# Minibinder design against a Hymenobacter Roadblock/LAMTOR2 domain-containing protein

Target sequence: MRIPFLNQLVVKKITGDAVGASRSSAEALIRDLLRELPELVAVAVMDTASSKMVAAYTATAKFDPYKLPTRSTDLFRGLQRMLGAPWLQGQQVNDLVLVLDEQLHCLRPLSQGRQICYLVVLLADTNMSLVRDVLRRHTY

Starting binder: SKEVEKKLRKLLEELFKDVKKIMEDIANGKPGDKIKVGLSVGNVEVWPEAKMPESFVEKLADRFQDKLEEYAKRVN

Folding the sequences together gives this model.
């Protein structure tokens, strides 16, 4: 029997370049997201300063989270620079959300902006507010 | 403060006005998937509306970052 609609999942475990407490916290976040979001496509936790992948997961070979670090951390650092003006009084990014047809991409800072989480979810049986709330609740 | 939030909203709306113009130019007026981009900072959240092909997302991210760098220079 062949299952033609299932993509072959090359990696079904959490990967990454970090070790120690930093890695453990990111892995715990990813496991919590996997538990609460059955439609999760991919998630990456990245170091803002170095652009290194702390931990990552993908449910499909069609989405490679390792293409995210440079662009997403550059984007977030740009936001931090814009918000660093003194008159903004330390306002911080809560999240950046992109809604595409049936996909939601959510970028949210972790560890006071020292890391970011980039989450991709299909919106088949869920909604934007739920996904944003799930990610927010597990943010460290 | 409410004054900071008001100024922040204006800044974010101006940023997205530039981004929206870029998105419309690139979309070429073609029908495509609806795209919404939301940015939440402090107590302020802005959501410009746009329509563009799905393959446009990476180009949008690049152009949005370019505008962020411009705005970072202007406010610092």
């Amino acid at each position: 029997m062949r299952i033609p609609f299932l993509n072959q999942l090359v990696v079904k475990k959490i990967t990454g370049d970090a070790v120690g407490a930093s890695r453990s916290s990111a892995e715990a976040l990813i496991r919590d997201l996997l538990r609460e979001l059955p439609e999760l496509v991919a998630v990456a936790v990245m170091d803002t300063a170095s652009s290194k992948m702390v931990a990552a997961y993908t449910a499909t070979a069609k989405f490679d989270p390792y293409k995210l670090p440079t662009r997403s951390t550059d984007l977030f650092r740009g936001l931090q620079r814009m918000l660093g003006a003194p008159w903004l009084q330390g306002q911080q990014v809560n999240d950046l959300v992109l809604v595409l047809d049936e996909q939601l991409h959510c970028l949210r800072p972790l560890s006071q902006g020292r890391q970011i989480c980039y989450l991709v979810v299909l919106l088949a049986d869920t909604n934007m507010s739920l996904v944003r709330d799930v990610l927010r609740r597990h943010t460290y | 403060s409410k004054e900071v939030e008001k100024k922040l909203r204006k800044l974010l709306e101006e940023l997205f006005k530039d981004v929206k113009k870029i998105m419309e130019d690139i979309a070429n007026g073609k029908p495509g998937d609806k795209i919404k981009v939301g940015l939440s900072v402090g107590n302020v959240e802005v959501w410009p509306e746009a329509k563009m092909p799905e393959s446009f997302v990476e180009k949008l991210a690049d152009r949005f970052q370019d505008k962020l760098e411009e705005y970072a220079k202007r406010v610092n």

All structures and binding effects described here were computed rather than measured, so however plausible, they remain predictions.

## The paired strands and the start of helix 1

Round 1 tested K36D+V41Y+E45R, which was predicted to be strongly affinity-reducing. In the starting binder, strand residue K36 made a backbone hydrogen bond with target V99, V41 nestled against target L83, Q91 and V93, and E45 formed a salt bridge with target R132. The variant could not be placed reliably. Tyrosine may have crowded its site, and arginine may have repelled R132.

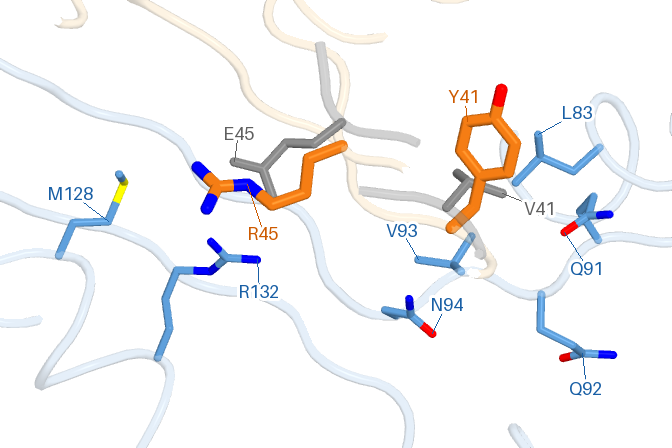
V41Y and E45R near target L83, Q91, V93 and R132, with old side chains gray, new ones orange and target residues blue. The close-ups each come from a single predicted structure, whose polar contacts are dashed; some don't hold up in repeat predictions, and the text doesn't count them.

For L11Y+L12E+V37S in round 2, predicted affinity declined steeply from the starting design. Binder L11, in helix 1, had rested on target M82 and W87, while L12 and strand residue V37 only grazed the target. No dependable pose emerged. Making those two lightly engaged residues polar may have disturbed the binder's own core.

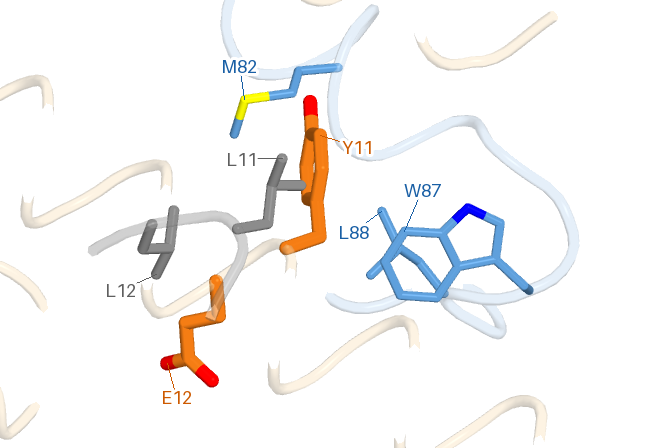
L11Y and L12E, laid onto the earlier pose, near target M82, W87 and L88.

Carrying V4T+K36F+V57M in round 3, the binder was predicted to bind better, and it became the best design so far. The mutated residues did not explain the gain: T4 gave up packing on target L88 and Q89, F36 kept the backbone bond to target V99, and M57 in helix 2 made no lasting contact. The pose shifted, however, bringing binder A27 against target L98 and H105.

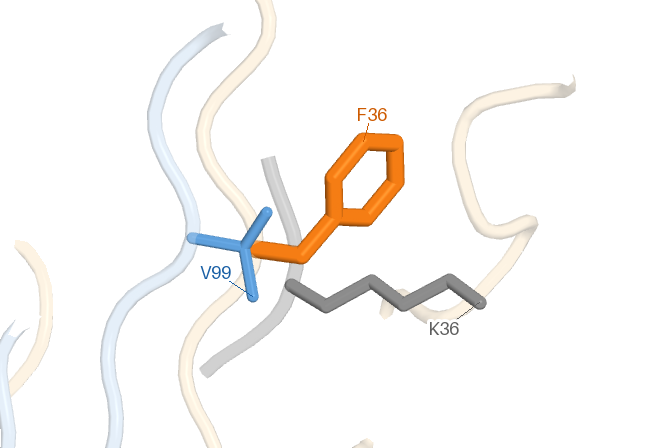
K36F beside target V99.

With K7R+V19L+I35Y in round 4, modelled binding deteriorated sharply relative to that new best. Binder K7 and V19, in helix 1, had touched target W87 and L75 respectively, and strand residue I35 had lain across target L98 and L100. The variant had no trustworthy pose. A tyrosine ring might have been too bulky for the site that isoleucine filled.

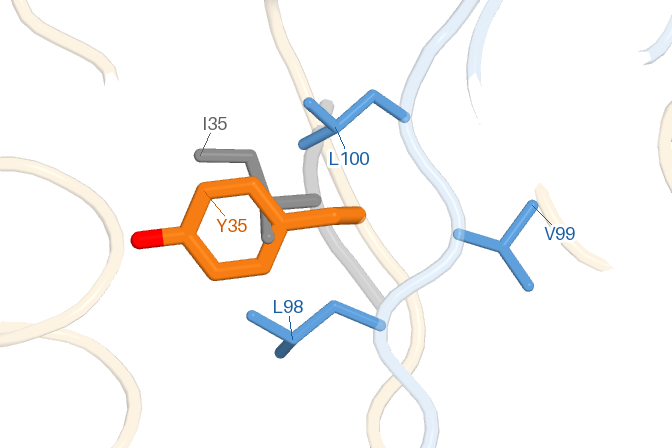
I35Y near target L98, V99 and L100.

## Helix 1 and the surface around target L75 and L98

Round 5's M23F+V37I+K59E was predicted to be strongly affinity-reducing. Binder M23 had packed on target L75 and L98, but F23 held neither in the shifted pose. I37 still reached L98. In helix 2, the charge reversal at binder position 59 removed a salt bridge to target E102, an acid that glutamate would be expected to repel.

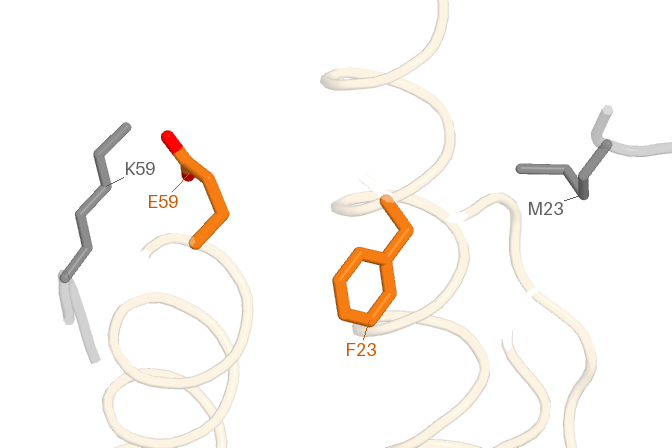
M23F and K59E, with the old binder laid onto the new pose and no target residue close enough to draw.

In round 6, K7R+M23Q+E24L brought a decline in predicted affinity from the best design so far. Binder R7 lay against target W87 as lysine had. Q23 lost methionine's contacts with target L75 and L98, and L24 lost even the glancing touch of E24. A polar amide probably suited those leucines poorly.

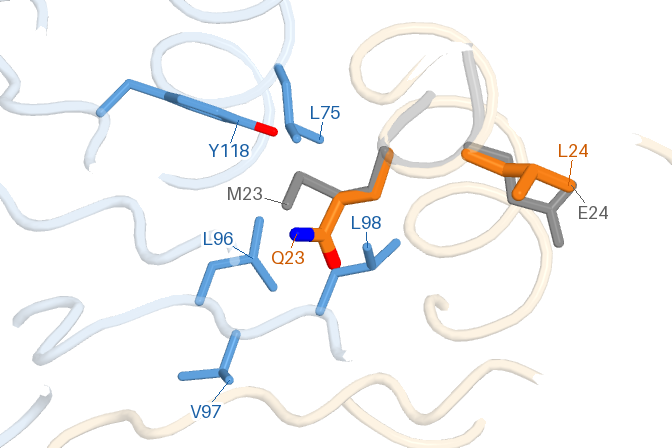
M23Q and E24L near target L75, L96 and L98.

Carrying K7I+V19L+K59E in round 7, the binder was expected to bind worse than the best design so far. Binder I7 retained target W87, and L19 reached target L96 as well as L75. However, E59 again lost the salt bridge to target E102, and the pose moved, separating binder A27 from target L98 and H105. Extra packing at one position did not ensure a better interface.

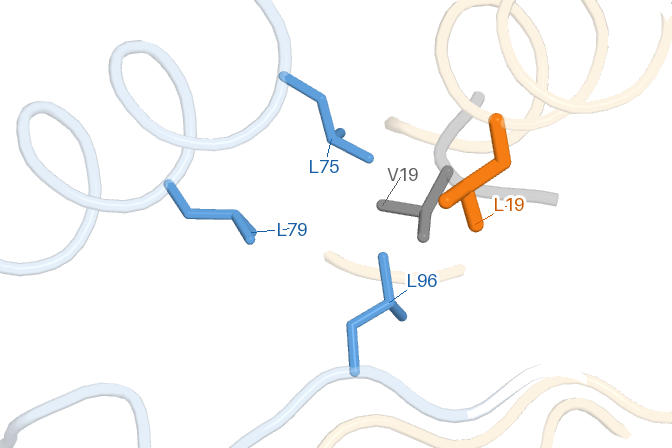
V19L near target L75, L79 and L96.

With M23I+V37M+E45M in round 8, computed binding deteriorated greatly. Binder I23 let go of target L75 and only brushed L98, although the longer M37 added target L96 to its contact with L98. Binder M45 still lay against target R132, but a neutral side chain could not preserve the salt bridge, which may have contributed.

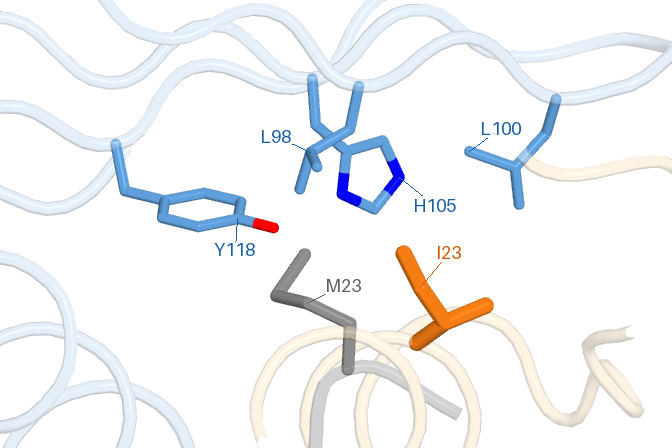
M23I near target L98, L100, H105 and Y118, with the old binder laid onto the new pose.

Round 9's L8S+M23Y+L60K was predicted to be affinity-reducing. Serine at binder position 8 lost leucine's packing on target L88 and Q91, presumably being too short. As the pose shifted, binder Y23 traded target L75 for L100 while keeping L98, and position 60 in helix 2 moved from target M128 to L123.

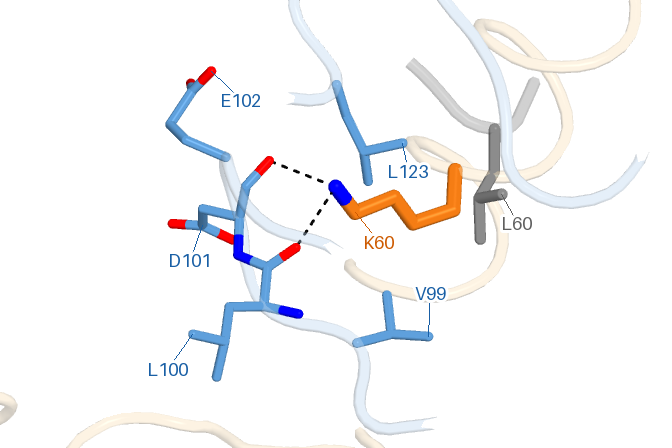
L60K near target V99, D101, E102 and L123, with the old binder laid onto the new pose.

## Strand 1 and the flanking helices

For T4P+I35V+K59A in round 10, predicted affinity fell far below the best design so far. Binder P4 skimmed target W87 much as threonine had. The shorter V35 kept target L100 but lost L98, and A59 had no charge to pair with target E102. Both losses were plausible contributors, as was the accompanying change of pose.

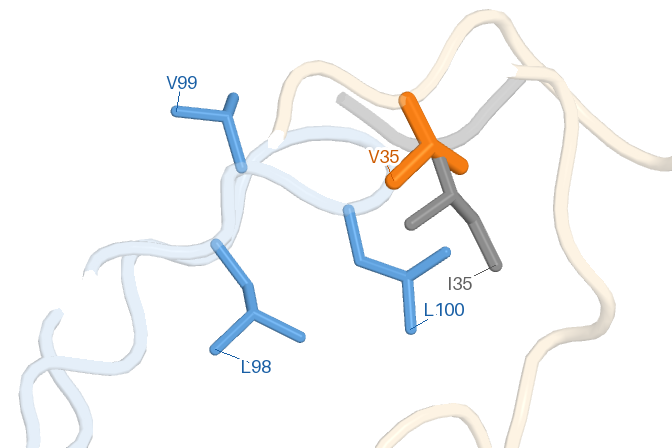
I35V near target L98, V99 and L100.

Carrying I35V+V37Q+V41Q in round 11, the binder was predicted to bind far worse. All three residues lay on strand 1, where I35 and V37 had covered target L98 and V41 had met target L83, Q91 and V93. No reliable complex was obtained. Glutamine is more polar and less strand-favoring than valine, so it probably fitted this largely hydrophobic seam badly.

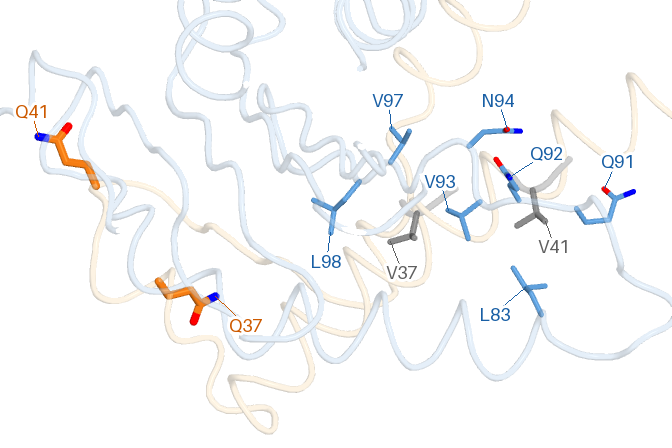
V41Q and V37Q, laid onto the earlier pose, near target L83, V93, V97 and L98.

With T4M+A27Y+S40N in round 12, modelled binding deteriorated. Locally the mutations looked productive: binder M4 reached target L88 and Q91, Y27 hydrogen-bonded to target Q103 and H105, and N40 preserved serine's bonds to target N94 and D95. Yet the pose shifted, and binder L8, M23 and I26 lost their hold on target Q91, L75 and R71 respectively, perhaps outweighing the gains.

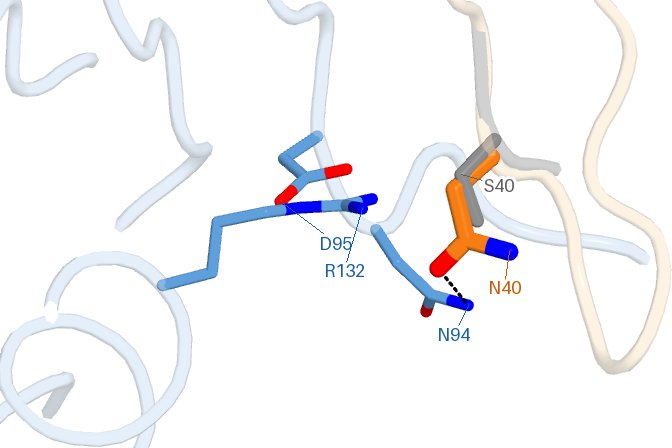
S40N near target N94, D95 and R132.

Round 13's F36K+M57V+Q65L was predicted to be strongly affinity-enhancing, and it became the best design so far. The first two mutations restored starting residues. Binder K36 added packing to its backbone bond with target V99, and V57 settled on target L98. In helix 2, where Q65 had made no lasting contact, L65 lay against target D74 and L75.

The pose shifted so that binder I22 and M23 left target L75, while L11 regained target M82. Leucine plausibly gave helix 2 a hydrophobic footing on L75, although Q65L was never tested alone.

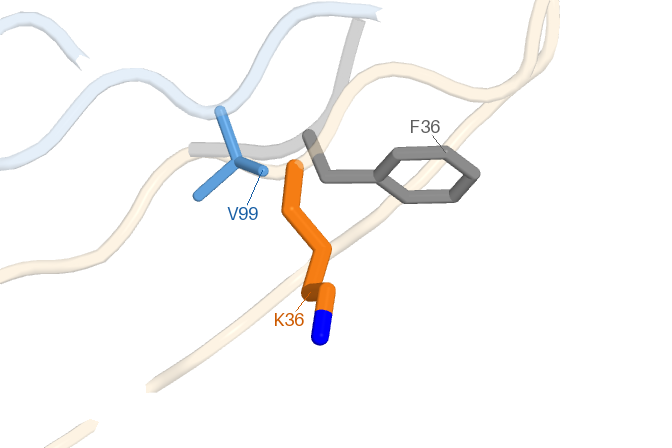
F36K beside target V99.

In round 14, I35M+E54R+A61P brought a decline in predicted affinity from this new best. Binder M35 added target L98 to L100, and loop residue R54 replaced a hydrogen bond to the backbone of target D101 with a salt bridge to its side chain. P61 still touched target R71, but proline lacks a backbone NH and may have strained helix 2. Binder L68 also lost target M82.

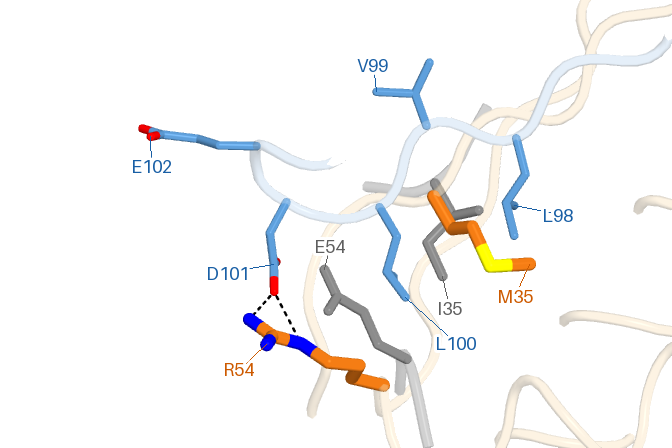
E54R and I35M near target L98, L100 and D101.

Carrying K7A+I35V+Y71K in round 15, the binder was expected to bind far worse than the best design so far. Binder A7 lost target W87, V35 barely reached target L100, and K71 in helix 2 gave up tyrosine's contact with target M82. Each mutation removed nonpolar surface, which probably loosened the fit, and the pose moved.

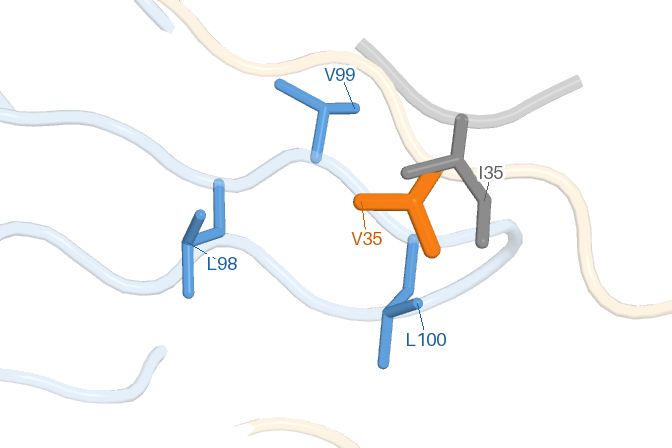
I35V near target L98, V99 and L100.

## The target helix around M82 and the edge at R132

With F16V+E45H+A72V in round 16, computed binding deteriorated sharply. Binder V16 lost phenylalanine's faint contact with target L96 and may have left a gap in the binder's core. H45 gave up the salt bridge to target R132, whereas V72 stayed on target R81 and M82 as alanine had. Binder E54 and V57 also lost contacts.

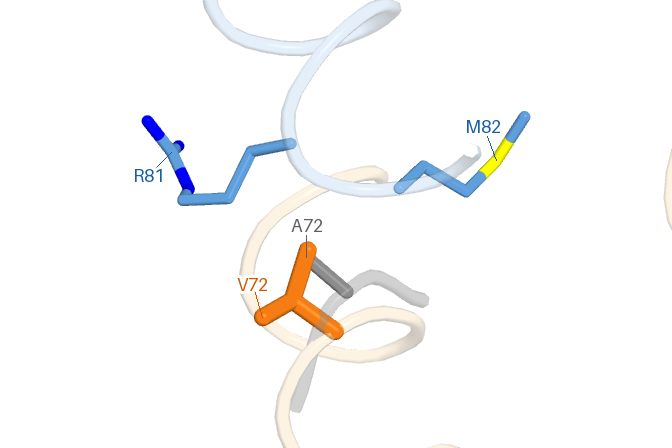
A72V beside target R81 and M82.

Round 17's L8I+L39K+E45K was predicted to be strongly affinity-reducing. Binder L8 had rested on target L88 and Q91, strand residue L39 on target L79 and L96, and E45 had paired with target R132. No credible pose was found. Burying a lysine between leucines would be costly, as would placing another next to arginine.

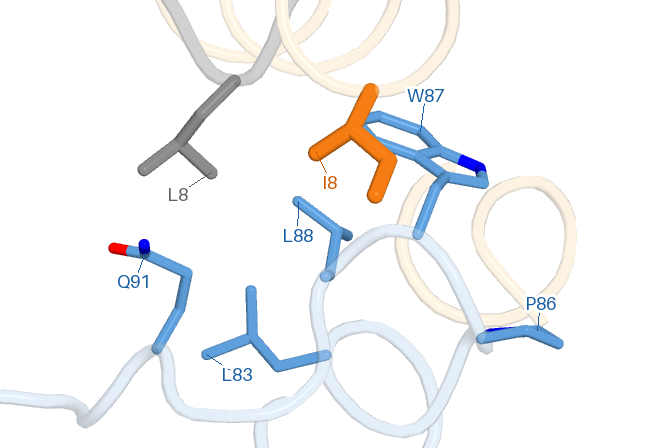
L8I, laid onto the earlier pose, near target L83, W87, L88 and Q91.

For D33F+L68T+Y71E in round 18, predicted affinity dropped far below the best design so far. Loop residue F33 removed the like-charge pairing of binder D33 with target D101 but found no contact of its own. Binder L68 had spanned target L75, G78, L79 and M82; in the shifted pose, T68 merely grazed target W87 and L88. E71 lost target M82. The polar replacements probably undid the hydrophobic footing of helix 2.

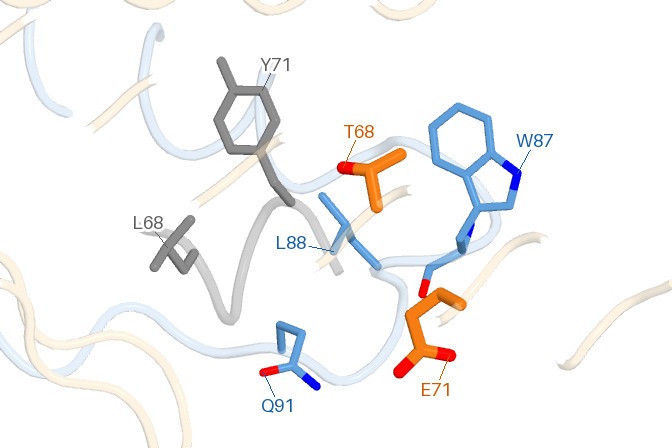
L68T and Y71E near target W87, L88 and Q91, with the old binder laid onto the new pose.

## The interface as a whole

The best design overall came from round 13. It differed from the start only by V4T+Q65L, and it was predicted to bind far better, with a confidently modelled interface.

Final binder: SKETEKKLRKLLEELFKDVKKIMEDIANGKPGDKIKVGLSVGNVEVWPEAKMPESFVEKLADRFLDKLEEYAKRVN

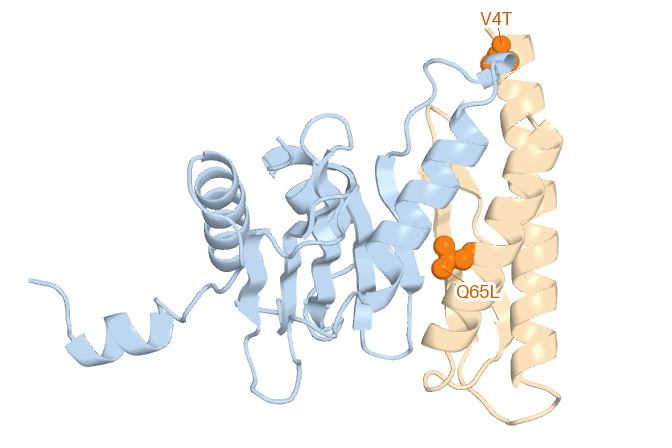
The final complex, with the target pale blue, the binder pale orange and side chains that differ from the start as orange spheres.

Because mutations always came in groups, preferences at single positions remained inferences. The predictions favored a binder strand that paired its backbone, through K36, G38, S40 and G42, with the target stretch from Q92 to V99. Aliphatic side chains suited this strand: binder I35 on target L100, L39 on target L79 and L96, and V41 on target L83 and V93.

They also favored hydrophobic cover for the target helix, with binder F64, L65 and L68 over target L75, and binder L11, L15, L68 and Y71 around target M82. Binder K7 and L8 offered enough length to reach target W87 and L88. At the edges, the acidic binder residues E45 and D62 complemented target R132 and R71.

The predictions argued against removing the acid at binder position 45, replacing I35 or V41, putting polar or charged residues at binder positions 8, 39, 68 or 71, and introducing proline into helix 2. New local contacts tended not to pay off when established packing was lost elsewhere.